# Designing a minibinder against a cupin protein

The target is a mannose-6-phosphate isomerase-like protein of the cupin superfamily, from Alphaproteobacteria. Its binding site consists mostly of loops, which offer aromatic side chains for packing and backbone groups for hydrogen bonding.

Target sequence: MAADAIKQPSRAQRGQEMAGGVNLREKLDSFSDHWSPRIVADMNGHDVMVVRVDGEFTWHSHAESDDFFLVLEGELDIDLRDRTITLGPGELYVVPKGVEHRPAARRGEVKMLLIEPTGMPNTGDEKTAATKVRI

Starting binder, 73 residues: MSKDDIKVISVNIESEDFIYASMYVFGNEVLVFLDEDLEVVDHNDDFKGIDLSEEELEELYEEMSEAVKEYLQ

The two are predicted to dock like this:
């Protein structure tokens, strides 16, 4: 009994040995800078990323891809030309390709998860994939 | 302004027309926006209220642009 329990790794070690799940809070706690997404997983040619943001971004659109936002902490505004979408923790929104938008953290820091194509599929620019830090 | 006063944190190239970088400039966090030639053309409000001459602001933009290019080498 005790020998079997000792042979099983601890919860943290078992996660690593089994390619365990990604803890988003732990990943977000490992950095403090803003507007610099970190890749935490890959899925179907897409990067799953986490980022901290504060303040307003710029108006932009993506001709070839949708923009996925899932808020984990804080309150994010997504300005559209005709309205603003506000997301709290556990809420998500997908900005369709071609739609101009401006993400903005106007009420304190926001921590969120993003999903976007790995730097080749929609941009044709390998530098996009090469500039993002994996953690 | 010198390269030692600028620390690039990340450069994100989303498309030729959509490039941004996060950096520290004298310890202040700044988000900057770049054109397709990797020249800084705008920044968020972190520099608002800094009383720089036109020449000093141009020099700052040039130094930040060079820092981004060096980071990507």
């Amino acid at each position: 009994m005790a020998a079997d329990a000792i042979k099983q790794p601890s919860r943290a070690q078992r996660g690593q040995e089994m390619a365990g799940g990604v803890n988003l809070r732990e990943k977000l706690d490992s950095f403090s800078d803003h507007w610099s997404p970190r890749i935490v997983a890959d899925m179907n040619g897409h990067d799953v990323m986490v980022v901290r943001v504060d303040g307003e971004f710029t108006w932009h659109s993506h001709a070839e891809s949708d923009d996925f936002f899932l808020v984990l902490e804080g309150e994010l505004d997504i300005d559209l030309r005709d309205r603003t979408i506000t997301l709290g923790p556990g809420e998500l929104y997908v900005v369709p390709k071609g739609v101009e938008h401006r993400p903005a953290a106007r009420r304190g820091e926001v921590k969120m998860l993003l999903i976007e194509p790995t730097g080749m599929p929609n941009t044709g620019d390998e530098k996009t994939a090469a500039t993002k830090v994996r953690i | 302004m010198s390269k030692d006063d600028i620390k690039v944190i990340s450069v994100n190239i989303e498309s030729e027309d959509f490039i941004y970088a996060s950096m520290y400039v004298f310890g202040n966090e700044v988000l900057v926006f770049l054109d397709e030639d990797l020249e800084v053309v705008d920044h968020n409000d972190d520099f608002k209220g800094i009383d720089l001459s036109e020449e000093e602001l141009e020099e700052l933009y040039e130094e930040m642009s060079e820092a981004v290019k060096e980071y990507l080498q």

At the start, the binder's strands lay F18, Y20, L31 and F33 around target F57, while binder S22 and E29 hydrogen-bond to target H34. All structures and effects on binding described here are computational predictions, not measurements.

## Candidate 1: Y to F at position 20

Y to F at position 20 is predicted to be neutral for binding. Either ring rests against target F57, suggesting that the hydroxyl adds little. The binder keeps Y20.

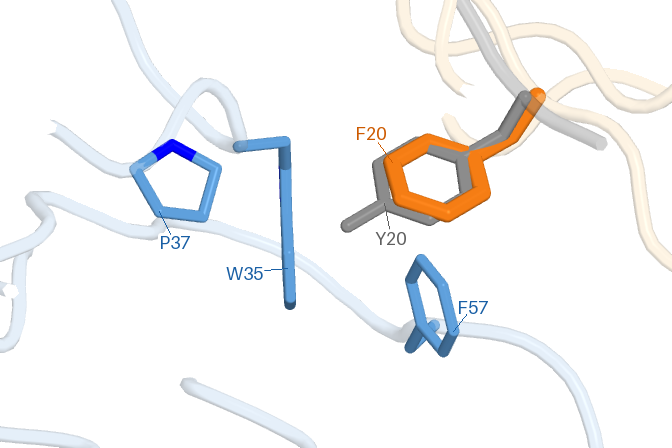
Y to F at position 20, with the old side chain gray, the new one orange and target W35, P37 and F57 blue. The close-ups each come from a single predicted structure, whose polar contacts are dashed; the text follows the consensus of the predictions, so the two can differ.

## Candidate 2: E to P at position 16

The predicted affinity conferred by this swap roughly equals that of the best design so far. Neither residue makes lasting contact with the target from this loop, and E16 stays.

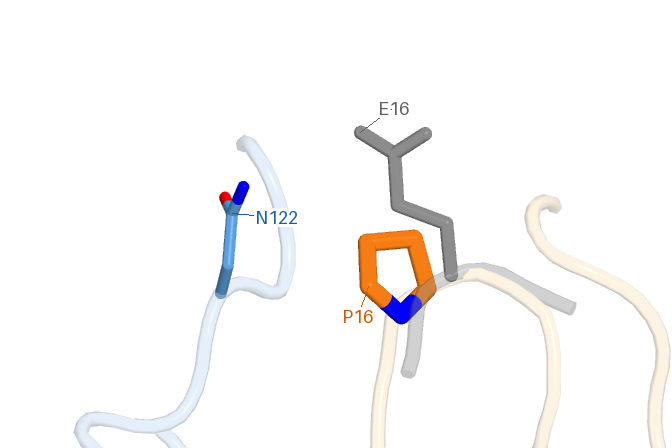
E to P at position 16, with target N122.

## Candidate 3: L to T at position 31

Per the model, this swap probably lowers affinity for the target. Binder L31, on strand 3, nestles against target W35 and F57; with threonine, the binder has no reliable placement. A shorter, more polar side chain presumably covers those rings poorly. L31 stays.

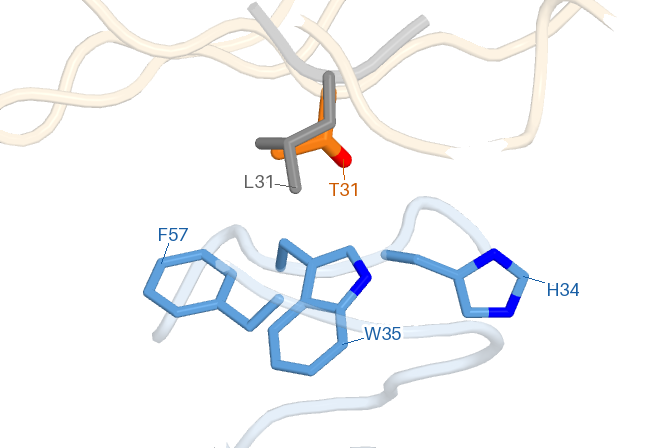
L to T at position 31, with target H34, W35 and F57.

## Candidate 4: E to I at position 29

This change seems to hurt predicted binding and is dropped. Binder E29, on strand 3, hydrogen-bonds to both the backbone and side chain of target H34. Isoleucine's side chain can do neither, which may explain why the binding mode becomes uncertain.

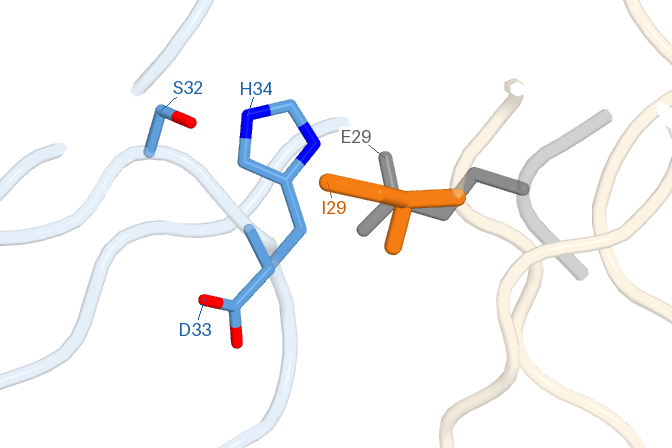
E to I at position 29, with target S32, D33 and H34.

## Candidate 5: I to M at position 13, E to S at 14, E to A at 29, F to W at 33

Modelled binding under these swaps is impaired, and none is kept. Beforehand, binder I13 only grazes the target, E14 forms a salt bridge with target K132, E29 bonds to target H34, and F33 lies against target F57 and T58. No dependable complex emerges afterward, and no single swap can be blamed.

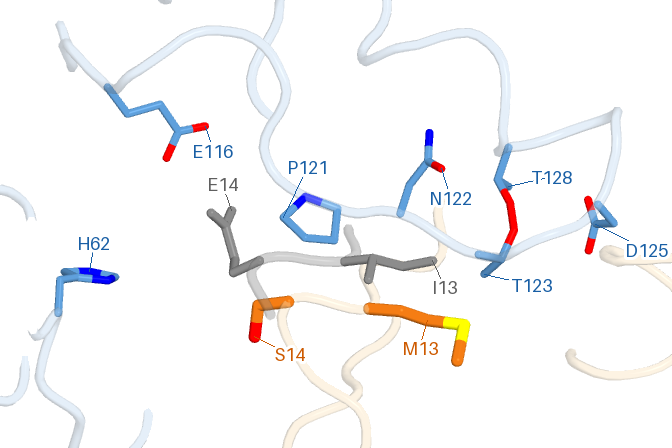
I to M at position 13 and E to S at 14, with target H62, E116 and T128.

## Candidate 6: D to E at position 42

D to E at position 42 is predicted to be favorable for binding. On strand 4, aspartate has no stable partner, whereas glutamate just brushes target T58. The extra reach may help, though so light a contact explains little. E42 is carried forward.

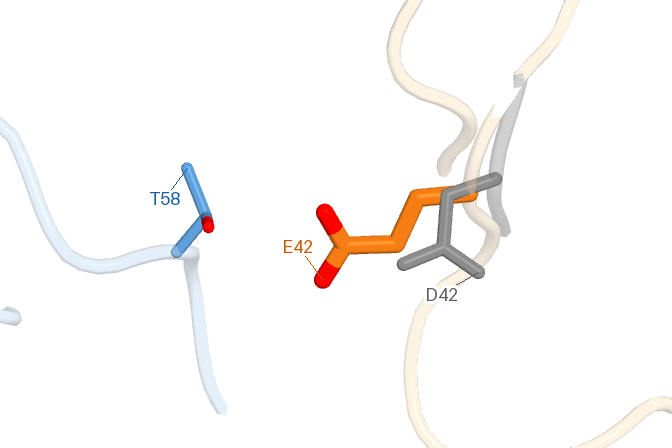
D to E at position 42, with target T58.

## Candidate 7: I to V at position 19, E to D at 29, D to K at 46, K to P at 48

The computed affinity conferred by these swaps exceeds that of the best design so far. Binder D29 preserves the hydrogen bonds to target H34. In a binder loop, K46 meets target D54 and G55, where D46 had no steady contact, and neighboring D45 gains a bond to the backbone of target E56. Positions 19 and 48 remain off the interface.

Lysine plausibly suits this acidic patch better than aspartate, but its contribution is not isolated. All four swaps are carried forward.

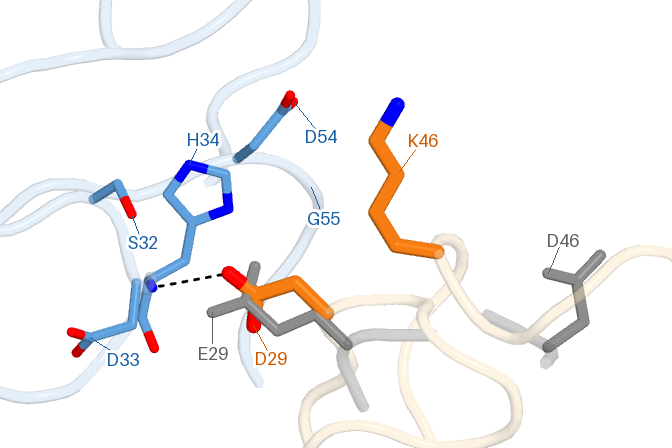
E to D at position 29 and D to K at 46, with target H34, D54 and G55.

## Candidate 8: S to N at position 10, E to F at 14, L to R at 31, D to K at 45

Per the model, this set probably lowers affinity sharply, and it is discarded. Beforehand, binder S10 bonds to target S36, E14 sits near the like-charged target E116, and D45 bonds to the backbone of target E56. The candidate cannot be placed with confidence. A charge where binder L31 meets aromatic rings is one possible cause among several.

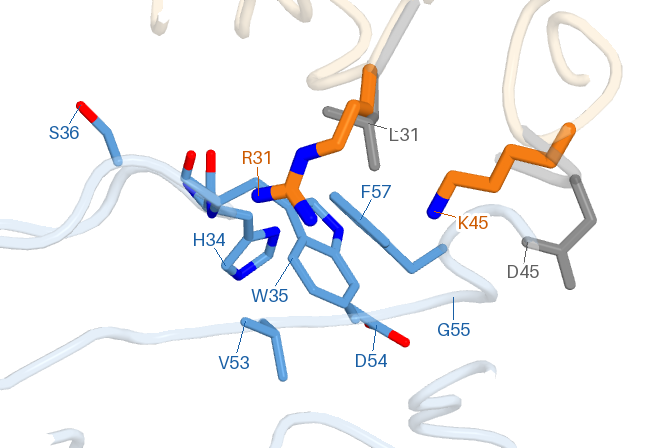
L to R at position 31 and D to K at 45, overlaid on the earlier pose, with target W35, D54, G55 and F57.

## Candidate 9: L to N at position 31

This change seems to hurt predicted binding badly. Asparagine still touches target W35 and adds a bond to the backbone of target H34, but loses target F57. Binder N44 also loses its bond to the backbone of target E56. The new hydrogen bond apparently cannot replace hydrophobic packing, and L31 stays.

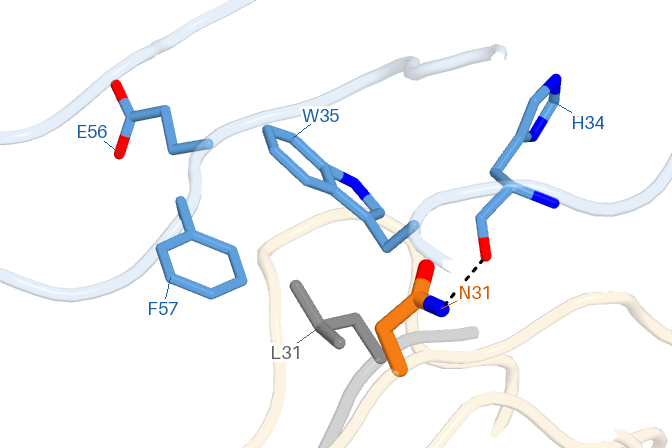
L to N at position 31, with target H34, W35, E56 and F57.

## Candidate 10: L to F at position 31

Predicted binding under this swap is severely impaired, with no convincing arrangement of the complex. Phenylalanine is hydrophobic but bulkier and more rigid than leucine, so the space beside target W35 and F57 appears to select for shape too. The swap is dropped.

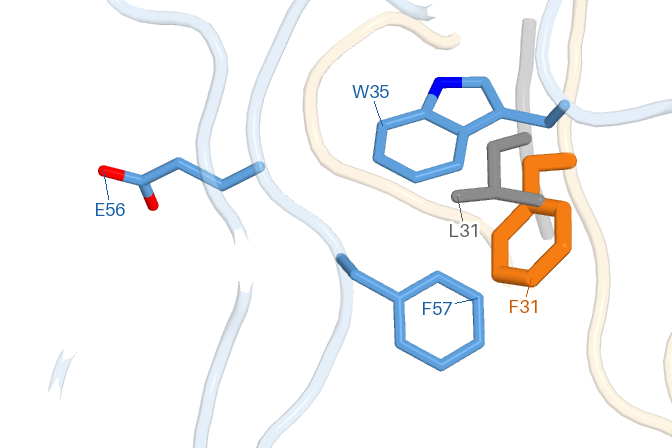
L to F at position 31, with target W35, E56 and F57.

## Candidate 11: E to I at position 42

E to I at position 42 is computed to be strongly unfavorable for binding. In the best design so far, E42 hydrogen-bonds to target T58. Isoleucine loses that contact, and binder N44 and D45 lose their bonds to the backbone of target E56. Glutamate may help hold the adjoining loop in place, and it stays.

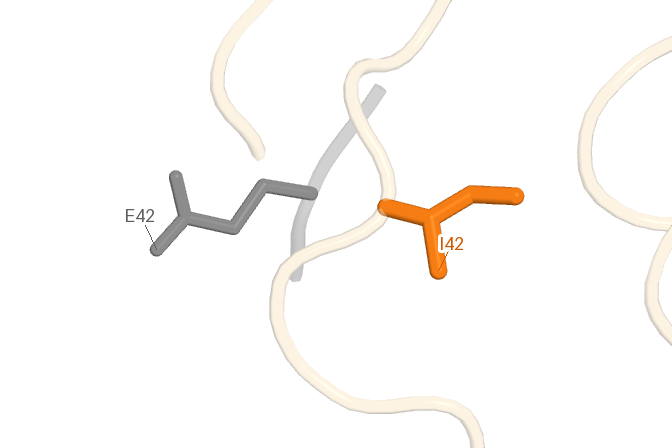
E to I at position 42, with the old binder overlaid on the new pose and no target residue close enough to draw.

## Candidate 12: V to T at position 11, F to M at 18, N to H at 44, K to L at 46

The expected affinity conferred by these swaps falls far below that of the best design so far. Binder V11 has no steady contact, but F18 lies against target F57, T58 and H60, N44 bonds to target E56, and K46 meets target D54 and G55. Their replacement leaves the binder's placement unresolved and the individual costs unknown. None is kept.

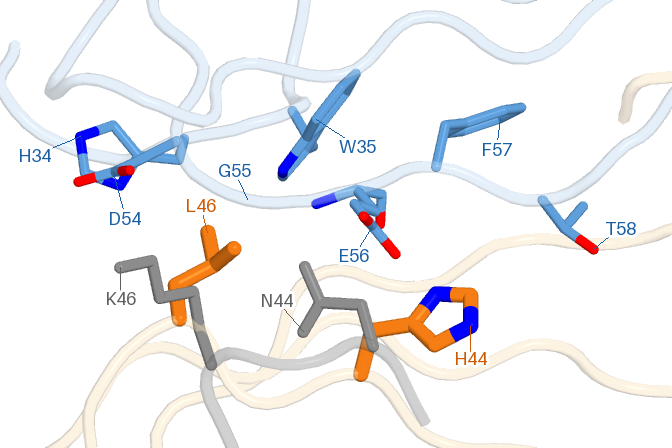
N to H at position 44 and K to L at 46, overlaid on the earlier pose, with target D54, G55 and E56.

## Candidate 13: I to Y at position 9

Per the model, this swap probably boosts affinity for the target. On strand 1, tyrosine retains isoleucine's packing against target D33 and adds a hydrogen bond to the backbone of target H34. Binder N12 gains a bond to the backbone of target W35, while binder D29 gives up its bond to the backbone of target H34. Combining packing with hydrogen bonding seems to suit this loop. Y9 is carried forward.

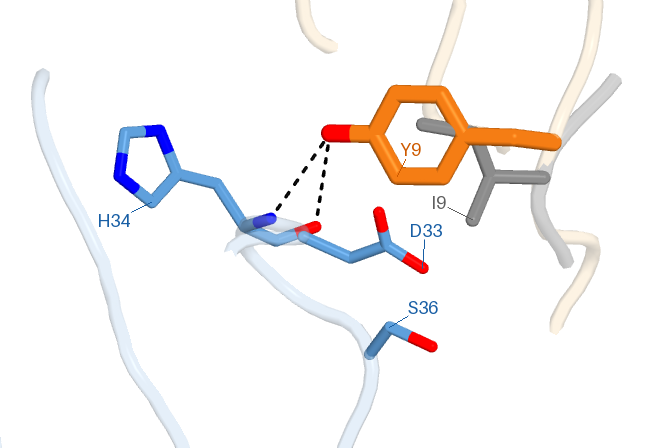
I to Y at position 9, with target D33, H34 and S36.

## Candidate 14: Y to N at position 9, V to M at 11, N to W at 12, L to K at 72

These changes seem to hurt predicted binding greatly and are dropped. Binder N9 still touches target D33 and W12 leans on target P37 and K132, but both positions lose their bonds to the target backbone. Binder M11 stays out of contact, and K72, on the helix, skims target T128.

Bonds from binder D29 and E42 also disappear. The lost hydrogen bonds may outweigh the gains, which include contacts from binder S22 to target W35 and S36.

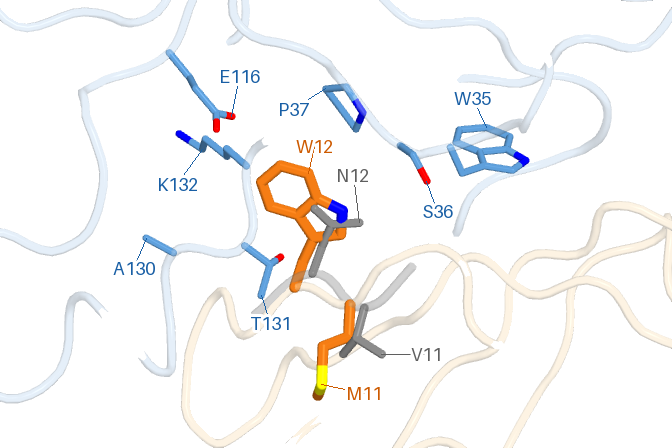
N to W at position 12 and V to M at 11, with target W35, P37 and K132.

## Candidate 15: N to L at position 12, I to L at 13, F to L at 33, Y to M at 71

Modelled binding under these swaps is heavily impaired. Binder L12 trades a hydrogen bond for packing against target P37 and F57, L13 reaches target H62, and M71 grazes target A130. Binder L33 loses target F57 and scarcely reaches target T58.

The whole binder shifts, taking its F18 off target F57 and breaking the hydrogen bond from its Y9. The cause cannot be traced to one swap, and none is kept.

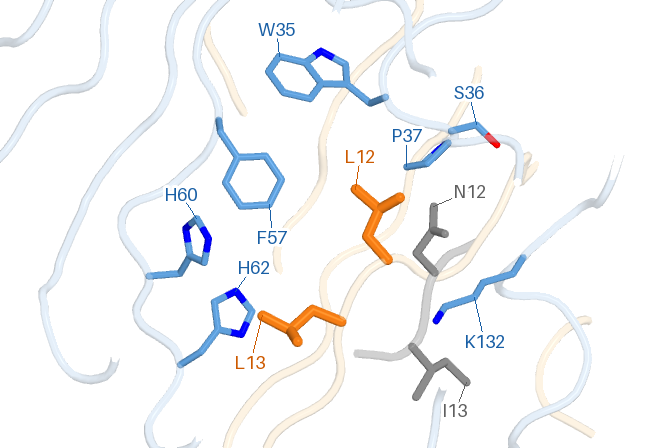
N to L at position 12 and I to L at 13, with target P37, F57 and H62.

## Candidate 16: D to L at position 29

D to L at position 29 is predicted to be highly unfavorable for binding. Leucine sits against target D33 and H34 but loses aspartate's hydrogen bond to that histidine. Bonds from binder Y9, N12 and E42 vanish too. As with isoleucine here, packing seems a poor substitute for a polar partner. D29 stays.

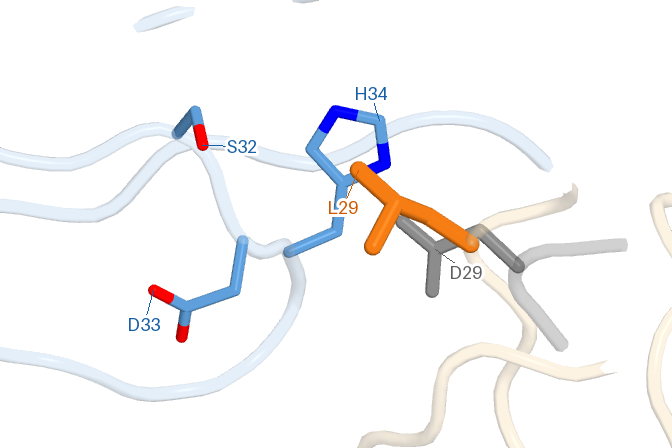
D to L at position 29, with target S32, D33 and H34.

## The final design

Candidate 13 is the best overall, with predicted binding far better than the start. It carries I to Y at position 9, I to V at 19, E to D at 29, D to E at 42, D to K at 46 and K to P at 48.

Final sequence: MSKDDIKVYSVNIESEDFVYASMYVFGNDVLVFLDEDLEVVEHNDKFPGIDLSEEELEELYEEMSEAVKEYLQ

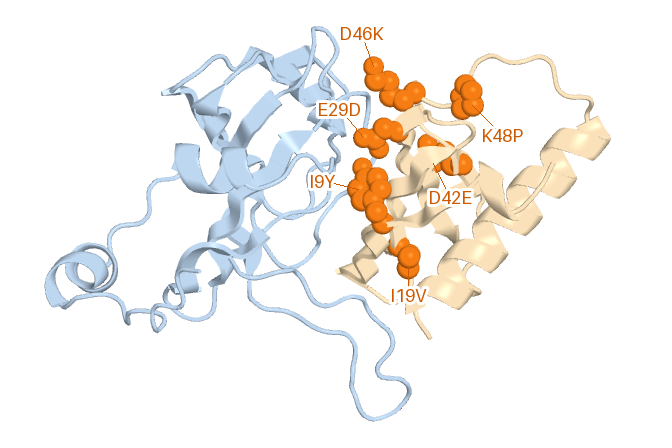
The final complex, with the target pale blue, the binder pale orange and side chains that differ from the start as orange spheres.

## What this target wants

The predictions favor a hydrophobic center with leucine at binder position 31 against target W35 and F57. Aromatic residues at binder positions 18, 20 and 33 surround it, and either tyrosine or phenylalanine serves at 20.

Around that center, they favor hydrogen-bonding binder residues: Y9 and an acidic side chain at 29 for target H34, and E42 for target T58. Binder S10, N12, N44 and D45 add further bonds, and K46 forms a salt bridge with target D54 in the final model, although these positions are tested only in groups.

The predictions argue against polar or bulkier residues at binder position 31, aliphatic residues at 29 and 42, and trading hydrogen bonds to the target's loops for extra packing.